# Mutating a nanobody against nucleolar transcription factor 1

Nucleolar transcription factor 1 is a vertebrate protein that helps drive transcription of ribosomal RNA genes. The site on it is mostly helical, with a few loop residues, and mixes charged, polar and hydrophobic side chains. The binder is a nanobody, numbered sequentially along its chain rather than by an antibody scheme. All structures and binding effects here are computed, and only experiments could confirm them.

The target, which may be a single domain of the protein: GSSGSSGPKKPPMNGYQKFSQELLSNGELNHLPLKERMVEIGSRWQRISQSQKEHYKKLAEEQQRQYKVHLDLWVKSLSPQDRAAYKEYISNKRKSGPSSG

The starting nanobody: QVQLQESGGGLVEAGGSLRLSCLGSGLTSVIIRVGWFRQAPGKEREFVASILIKVGLTNYADSVKGRFTISRDNAKNTVYLQMSSLKPEDTAVYYCAGLDLFNNRVWGQGTQVTVSS

Structure prediction before any mutation:
């Protein structure tokens, strides 16, 4: 596995996020300002078929499955000290509520 | 690791046709979207066409609609750009680009298309 310093990138949560990330990444909308890119992406999402939306849902789910595998391998590649720090960071992040400071 | 190679470029008279190919091992198993881009001398690289490999959803730049067709042959790990009614302003280096599941993009080396008047 990779020993990247920042861990694996988090996957999209749903098909729309996958669709959006894909179009922003492949460069086909780069001729548009960012605000117009987001409008175009939303418009396209409304026009694609239900089966195409389901395809993007499945891509997001596959990316989520692969992320879990990659994350596990990355965690196992950490020193025991770094692994403990990562687990503490994740636990604190899940327990974090609104802070007065 | 996916590697992409374009072919089919060349010199063609205005009004003529040309078919570009983008070949890559793993193109249909790793890459989810393929696009064609072009860059003329002194200009920025611009989008031409794209295809969603598994379901065939296509998009085209306005400047090529009705003249260019993107297609795929998944058995041959190849994406094609059929160019018709070519104009001198279509002269450029044409690149294919693949996007994988994780939004990593890979570029081919490019193929020159020259349209003479």
């Amino acid at each position: 596995g990779s020993s990247g310093s920042s861990g694996p990138k988090k996957p999209p949560m749903n098909g729309y996020q996958k669709f959006s990330q894909e179009l922003l990444s492949n460069g086909e909308l780069n001729h548009l300002p960012l605000k117009e890119r987001m409008v175009e992406i939303g418009s396209r999402w409304q026009r694609i078929s239900q089966s195409q939306k389901e395809h993007y849902k499945k891509l997001a789910e596959e990316q989520q499955r692969q992320y879990k595998v990659h994350l596990d391998l990355w965690v196992k590649s950490l020193s025991p000290q770094d692994r403990a720090a990562y687990k503490e960071y994740i636990s604190n992040k899940r327990k974090s509520g609104p802070s007065s400071g | 690791q996916v590697q992409l190679q374009e072919s089919g470029g060349g010199l063609v008279e205005a009004g003529g046709s040309l078919r570009l190919s983008c070949l890559g091992s793993g193109l249909t198993s790793v890459i989810i979207r393929v696009g064609w881009f072009r860059q003329a001398p002194g200009k920025e690289r611009e989008f031409v066409a794209s295809i969603l490999i598994k379901v065939g959803l296509t998009n085209y730049a306005d400047s090529v609609k009705g003249r260019f067709t993107i297609s795929r042959d998944n058995a041959k790990n190849t994406v094609y750009l059929q160019m018709s009614s070519l104009k001198p302003e279509d002269t450029a280096v044409y690149y294919c680009a693949g996007l994988d599941l994780f939004n990593n993009r890979v570029w081919g080396q490019g193929t020159q298309v020259t349209v003479s008047s």

Each step mutates the parent sequence, meaning the best design so far, and is compared with it.

Step 1. The first mutations are p.Ser50Tyr in CDR2 and p.Leu99Ala in CDR3. Ser50 hydrogen-bonds to the target's Glu28, while Leu99 rests against its Glu22 and Ser25. The variant is predicted to bind worse, and the parent stays. No reliable binding arrangement emerges. Tyrosine may be too large for the serine's place, or alanine too small to cover the helix, but the pair cannot be separated.

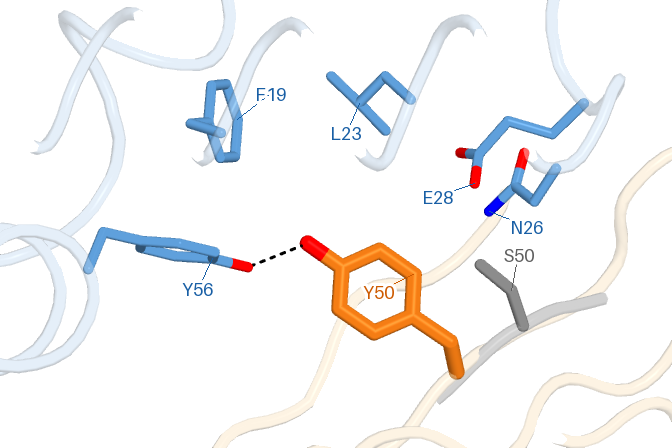
The p.Ser50Tyr site near target Asn26, Glu28 and Tyr56, with the old side chain gray, the new one orange and target residues blue. The close-ups each come from a single predicted structure, whose polar contacts are dashed; the discussion ignores those that don't recur across predictions.

Step 2. The mutation p.Val34Ala trims a CDR1 residue that has no consistent contact with the target. The modelled interface improves, and Ala34 joins the parent sequence. Alanine stays clear of the target too, but the binder's Leu57 now meets target Ile48, and its Asn103 switches hydrogen-bond partner from Lys18 to Ser25. Framework Phe37 loses touch with target Gly27. The effect looks indirect, perhaps a small change in how the loops settle.

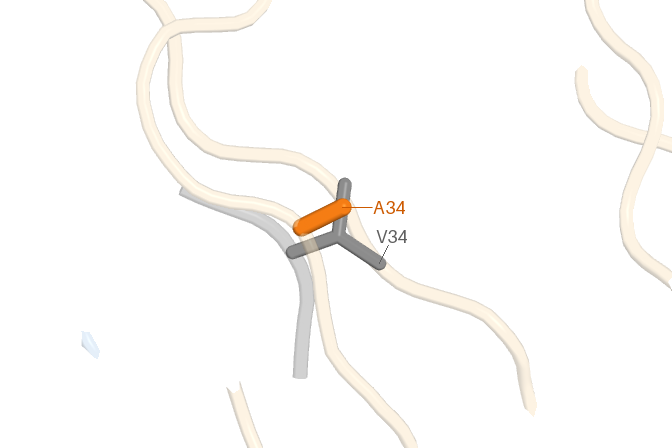
The p.Val34Ala site, with no target residue near enough to draw.

Step 3. This step combines p.Arg33Gln in CDR1 with p.Lys54Gln in CDR2. Arg33 forms a salt bridge with the target's Glu22, hydrogen-bonds to Tyr56 and lies against Asn26, while Lys54 leans on His55. Predicted binding is far worse, so both are dropped. The model cannot place the variant with confidence. Glutamine can donate hydrogen bonds but has no charge, which makes the missing salt bridge a plausible cause, though position 54 may contribute.

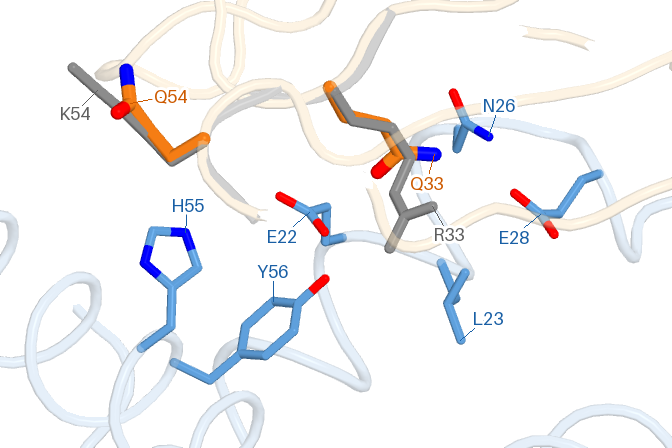
The p.Arg33Gln and p.Lys54Gln variant laid onto the parent's pose, near target Glu22, Asn26, His55 and Tyr56.

Step 4. Next come p.Ile32Leu in CDR1 and p.Arg105Ala in CDR3. Ile32 touches the target's Leu59, and Arg105 lies along its Asn26, hydrogen-bonding to the backbone there. The modelled interface deteriorates sharply, and the parent is kept. There is no dependable pose to inspect. Leucine only rearranges isoleucine's branching, whereas alanine removes a long, charged hydrogen-bond donor, so suspicion falls on position 105, without proof.

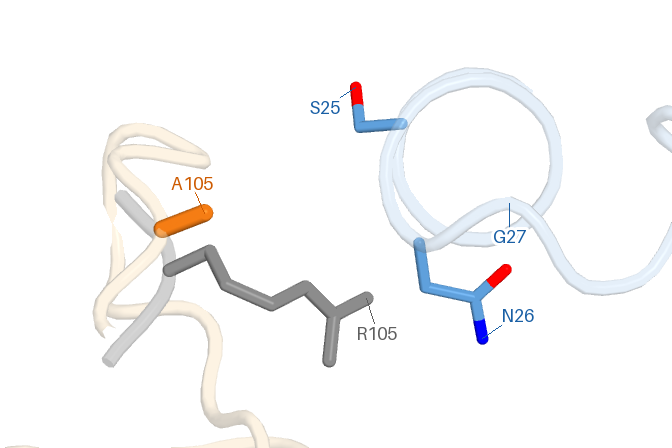
The p.Arg105Ala site beside target Ser25, Asn26 and Gly27.

Step 5. Two CDR3 residues change with p.Asn103His and p.Arg105Leu. Asn103 hydrogen-bonds to the target's Ser25, next to where Arg105 holds the Asn26 backbone. This variant is predicted to bind much worse and is set aside. Its placement is uncertain. A leucine side chain cannot hydrogen-bond, and histidine is bulkier than asparagine, so either could upset the polar contacts at this end of the target helix.

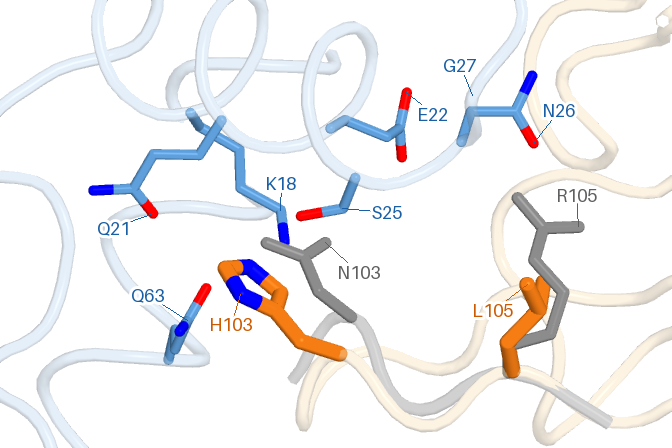
The p.Asn103His and p.Arg105Leu variant laid onto the parent's pose, near target Gln21, Ser25 and Asn26.

Step 6. On its own, p.Ile32Lys puts a charge at the CDR1 position that touches the target's Leu59. Predicted binding is essentially unchanged, and the parent keeps Ile32. Lysine also reaches Leu59, probably because the hydrocarbon stretch of its side chain can stand in for isoleucine. The hydrogen bond from binder Asn103 to target Ser25 disappears at no clear net cost.

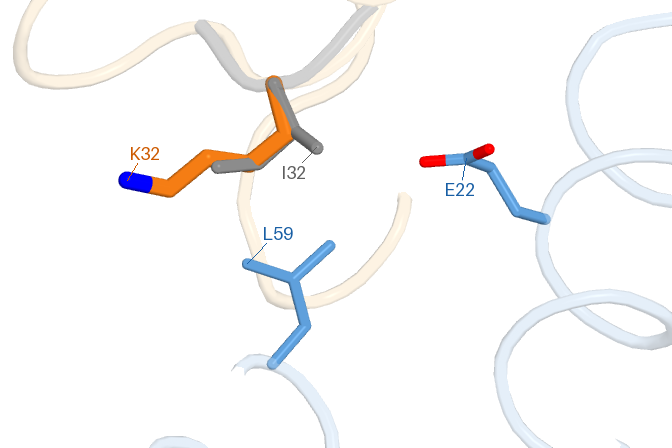
The p.Ile32Lys site with target Glu22 and Leu59.

Step 7. The mutation p.Leu99Arg replaces a CDR3 leucine that now sits against the target's Glu22, Ser25 and Asn26. The modelled interface deteriorates severely, so Leu99 stays. No convincing complex forms. A nearby glutamate might seem to invite arginine, but Glu22 already pairs with the binder's Arg33. A second long, positive side chain may crowd a spot that suits a medium-sized hydrophobic one.

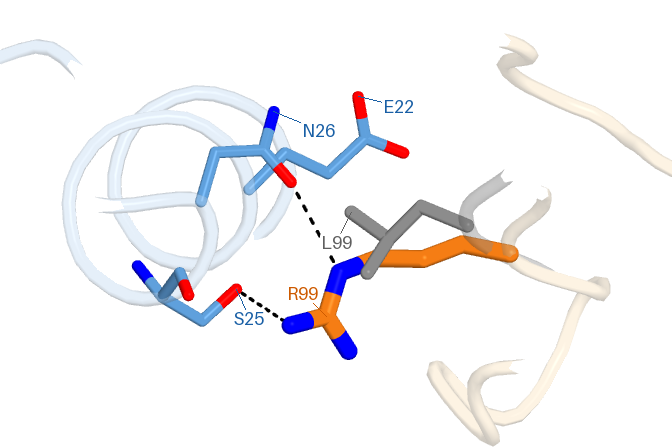
The p.Leu99Arg site facing target Glu22, Ser25 and Asn26.

Step 8. Here p.Leu57Ser in CDR2 accompanies p.Leu101Asp in CDR3. Leu57 contacts the target's Ile48 and Gln52. Leu101 nestles against Leu59, Glu62 and Gln63, and its backbone hydrogen-bonds to Lys18. The pair is predicted to bind far worse and is discarded. The model settles on no trustworthy pose. Both mutations remove hydrophobic surface, and aspartate would bring a negative charge close to Glu62, so there are several possible causes.

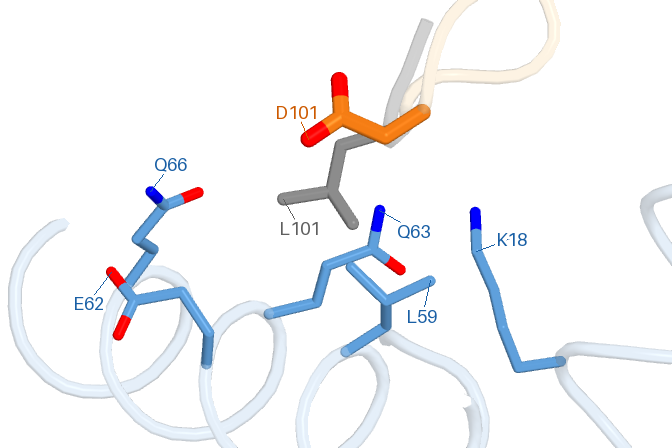
The p.Leu101Asp site among target Lys18, Leu59, Glu62 and Gln63.

Step 9. With p.Leu52Val, a CDR2 side chain lying against the target's His55 and Tyr56 becomes shorter. The nanobody is predicted to bind far better, and Val52 is carried forward. Valine only grazes those rings, but new contacts appear around it. The binder's Arg33 adds a salt bridge to Glu28, its Phe37 meets Asn26, and its Val55 reaches target Gln52. Leucine may have been acting as a spacer that kept the surrounding surfaces from closing.

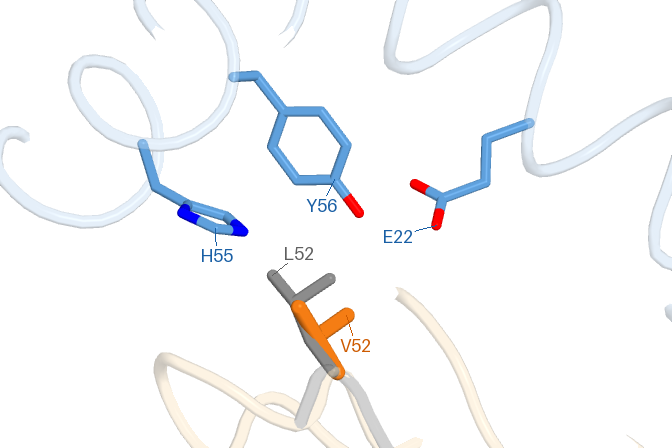
The p.Leu52Val site near target Glu22, His55 and Tyr56.

Step 10. The mutation p.Arg33Ile changes the CDR1 residue that now bridges the target's Glu22 and Glu28 while also contacting Asn26 and Tyr56. Predicted binding falls steeply, and Arg33 is retained. The variant has no well-defined position on the target. Isoleucine offers neither charge nor side-chain hydrogen bonds, so it probably leaves both glutamates without their partner. This time the loss belongs to position 33 alone.

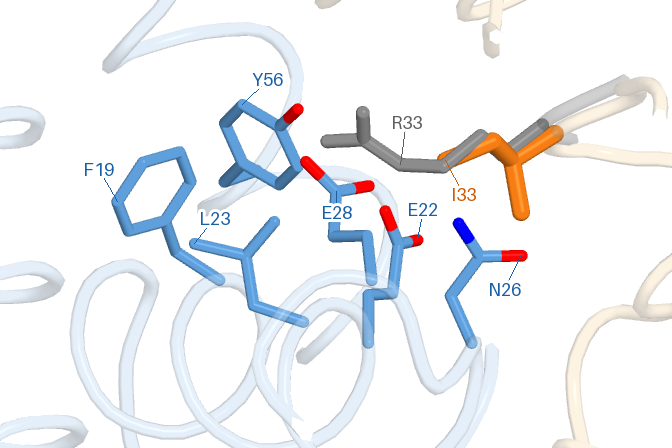
The p.Arg33Ile site with target Glu22, Asn26, Glu28 and Tyr56.

Step 11. Aromatic rings enter CDR3 through p.Leu101Phe and p.Asn103Tyr. Leu101 occupies the patch of target Leu59, Glu62 and Gln63, and Asn103 bonds to Ser25. The modelled interface deteriorates, leaving the parent in place. Phe101 keeps the leucine's contacts, and Tyr103 hydrogen-bonds to Lys18 and Gln21 while spreading along their helix. However, the binder's Ile32 loses Leu59, Phe37 loses Asn26 and Phe102 loses Gln63. The larger rings may gain local contact at the expense of the wider fit.

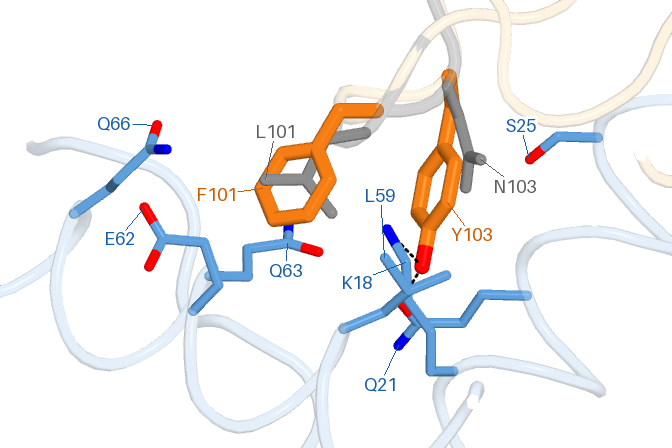
The p.Leu101Phe and p.Asn103Tyr sites near target Lys18, Gln21, Ser25, Leu59 and Gln63.

Step 12. A single mutation, p.Leu101Ala, cuts back the side chain that covers the target's Leu59, Glu62 and Gln63. The result is predicted to bind worse and is not kept. Ala101 makes backbone hydrogen bonds to Lys18 and Gln63, but the side-chain packing is gone, and the binder's Ile32 and Phe37 lose their contacts with Leu59 and Asn26. The backbone bonds apparently cannot make up for leucine's fit.

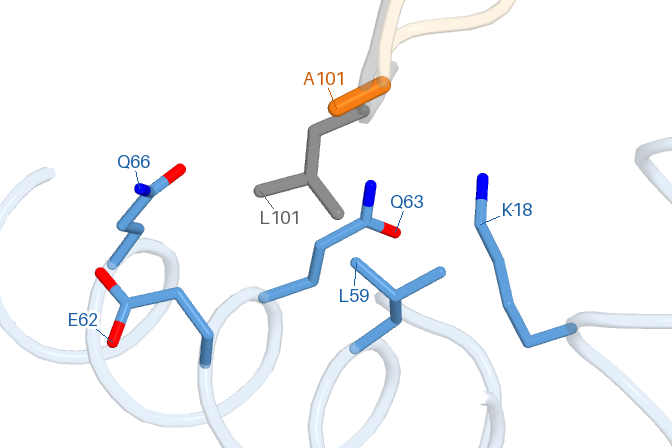
The p.Leu101Ala site with target Lys18, Leu59, Glu62 and Gln63.

Step 13. This step pairs p.Arg33Asn with p.Leu57Gln. Arg33 engages the target's Glu22, Glu28, Asn26 and Tyr56, and Leu57 lies on Ile48 and Gln52. The modelled interface deteriorates greatly, so neither mutation is adopted. Asn33 merely touches Glu22, while Gln57 hydrogen-bonds to Gln52 but leaves Ile48. Among other shifts, the binder's Asn59 parts from target Arg44. The lost salt bridges are the likeliest cause, in line with the earlier replacements of Arg33.

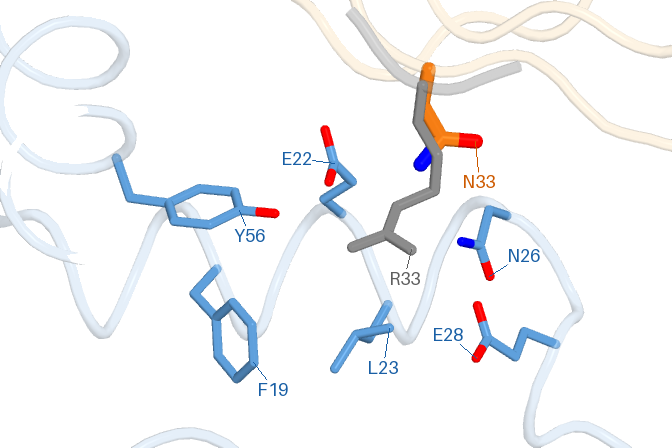
The p.Arg33Asn site near target Glu22, Asn26, Glu28 and Tyr56.

Step 14. Neighboring CDR3 residues shrink with p.Leu101Val and p.Phe102Ala. Leu101 covers the target's Leu59, Glu62 and Gln63, and Phe102 continues along that helix over Gln63 and Gln66. The variant is predicted to bind worse, and the parent stands. Val101 has backbone hydrogen bonds to Lys18 and Gln63, but its packing is confined to Gln63, which Ala102 only brushes. Reduced coverage of the helix could explain this, though each mutation's share is unknown.

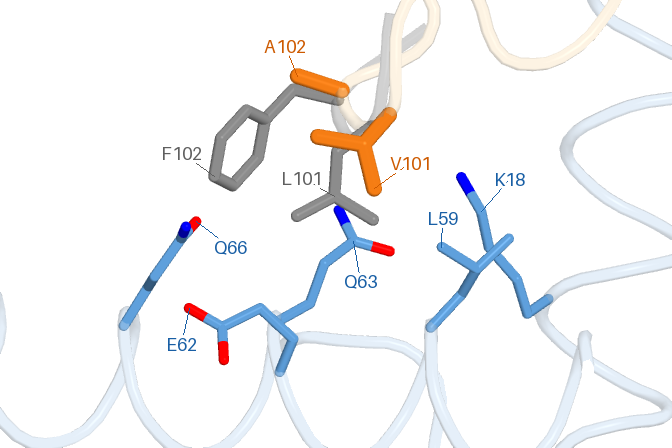
The p.Leu101Val and p.Phe102Ala sites along target Leu59, Glu62, Gln63 and Gln66.

Step 15. The mutation p.Ile32Tyr places a ring where CDR1 meets the target's Leu59. Predicted binding is much worse, and Ile32 remains. Tyrosine still touches Leu59, while the binder's Arg105 gives up a hydrogen bond to Asn26 and gains one to the Ser25 backbone. These changes hardly explain so large a drop. Since lysine is tolerated here, the ring's width and rigidity may be the trouble.

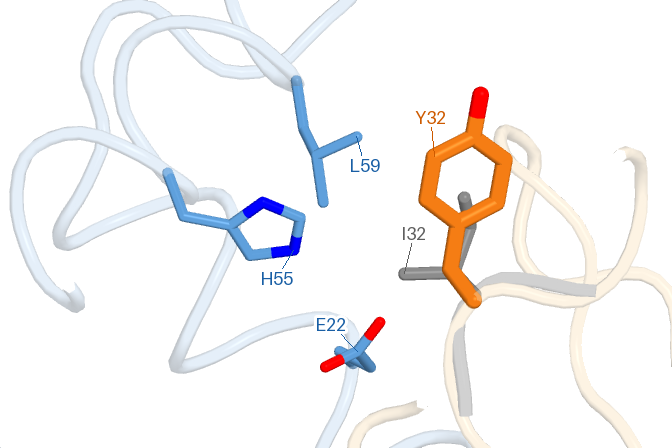
The p.Ile32Tyr site near target Glu22, His55 and Leu59.

Step 16. In CDR3, p.Phe102Asn comes with p.Arg105Lys. Phe102 rests on the target's Gln63 and Gln66, and Arg105 hydrogen-bonds to Asn26, including its backbone. The modelled interface comes out about level, so the parent is unchanged. Asn102 hydrogen-bonds to both glutamines, and Lys105 preserves the bond to the Asn26 backbone. Each replacement seems able to serve the same target residues as before, although a gain at one position could be masking a loss at the other.

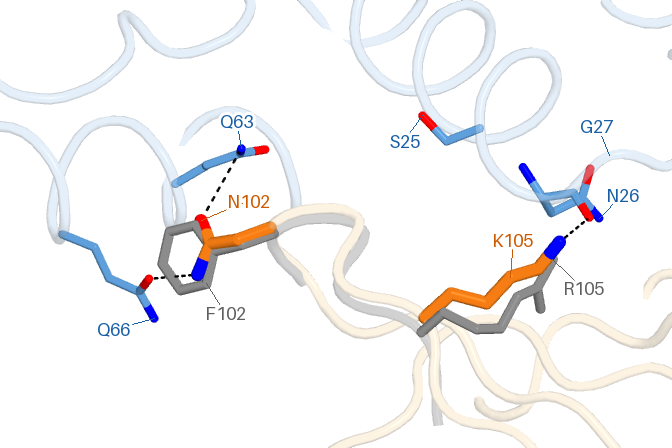
The p.Phe102Asn and p.Arg105Lys sites with target Asn26, Gln63 and Gln66.

Step 17. The mutation p.Ile32Lys returns, now with p.Ile53Pro in CDR2. Ile32 touches the target's Leu59, while Ile53 has no lasting target contact. The pair is predicted to bind better and enters the parent sequence. Lys32 stays on Leu59 and Pro53 remains off the target, but the binder's Val52 now settles against His55 and its Leu99 against Glu22. Proline may hold CDR2 in a useful shape. Lysine alone was neutral in step 6, which hints at proline, but that was a different parent and the credit remains uncertain.

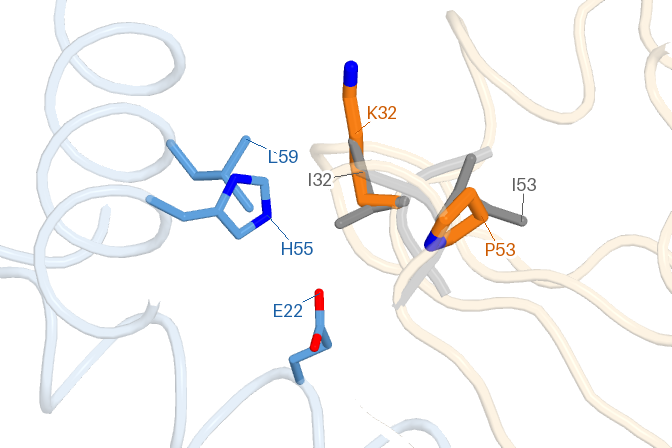
The p.Ile32Lys and p.Ile53Pro sites near target Glu22, His55 and Leu59.

The best design overall carries p.Ile32Lys, p.Val34Ala, p.Leu52Val and p.Ile53Pro. It is predicted to bind far better than the starting nanobody, with a confidently modelled interface.

Its sequence: QVQLQESGGGLVEAGGSLRLSCLGSGLTSVIKRAGWFRQAPGKEREFVASIVPKVGLTNYADSVKGRFTISRDNAKNTVYLQMSSLKPEDTAVYYCAGLDLFNNRVWGQGTQVTVSS

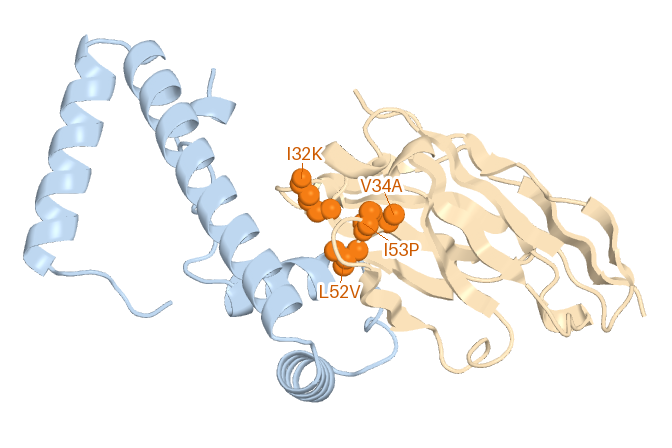
The final complex, with the target pale blue, the binder pale orange and side chains that differ from the start as orange spheres.

Against this target, the predictions favor an arginine at binder position 33, bridging Glu22 and Glu28 and hydrogen-bonding to Tyr56. Every variant without it fares far worse. They also favor leucine at 99, against Glu22, Ser25 and Asn26, and at 101, against Leu59, Glu62 and Gln63. Position 105 appears to need a long, positive donor for the Asn26 backbone, and 102 may meet Gln63 and Gln66 with either a ring or an amide. Ser50, Leu57 and Asn103 are reasonable to keep, though they were changed only in pairs.

Elsewhere, the predictions favor modest size: valine at 52 beside target His55, alanine at 34, and isoleucine or lysine at 32 against target Leu59, with the lysine best accompanied by proline at 53. They argue against removing the charge at 33, putting arginine at 99 or tyrosine at 32, shrinking 101, and enlarging 101 and 103 together.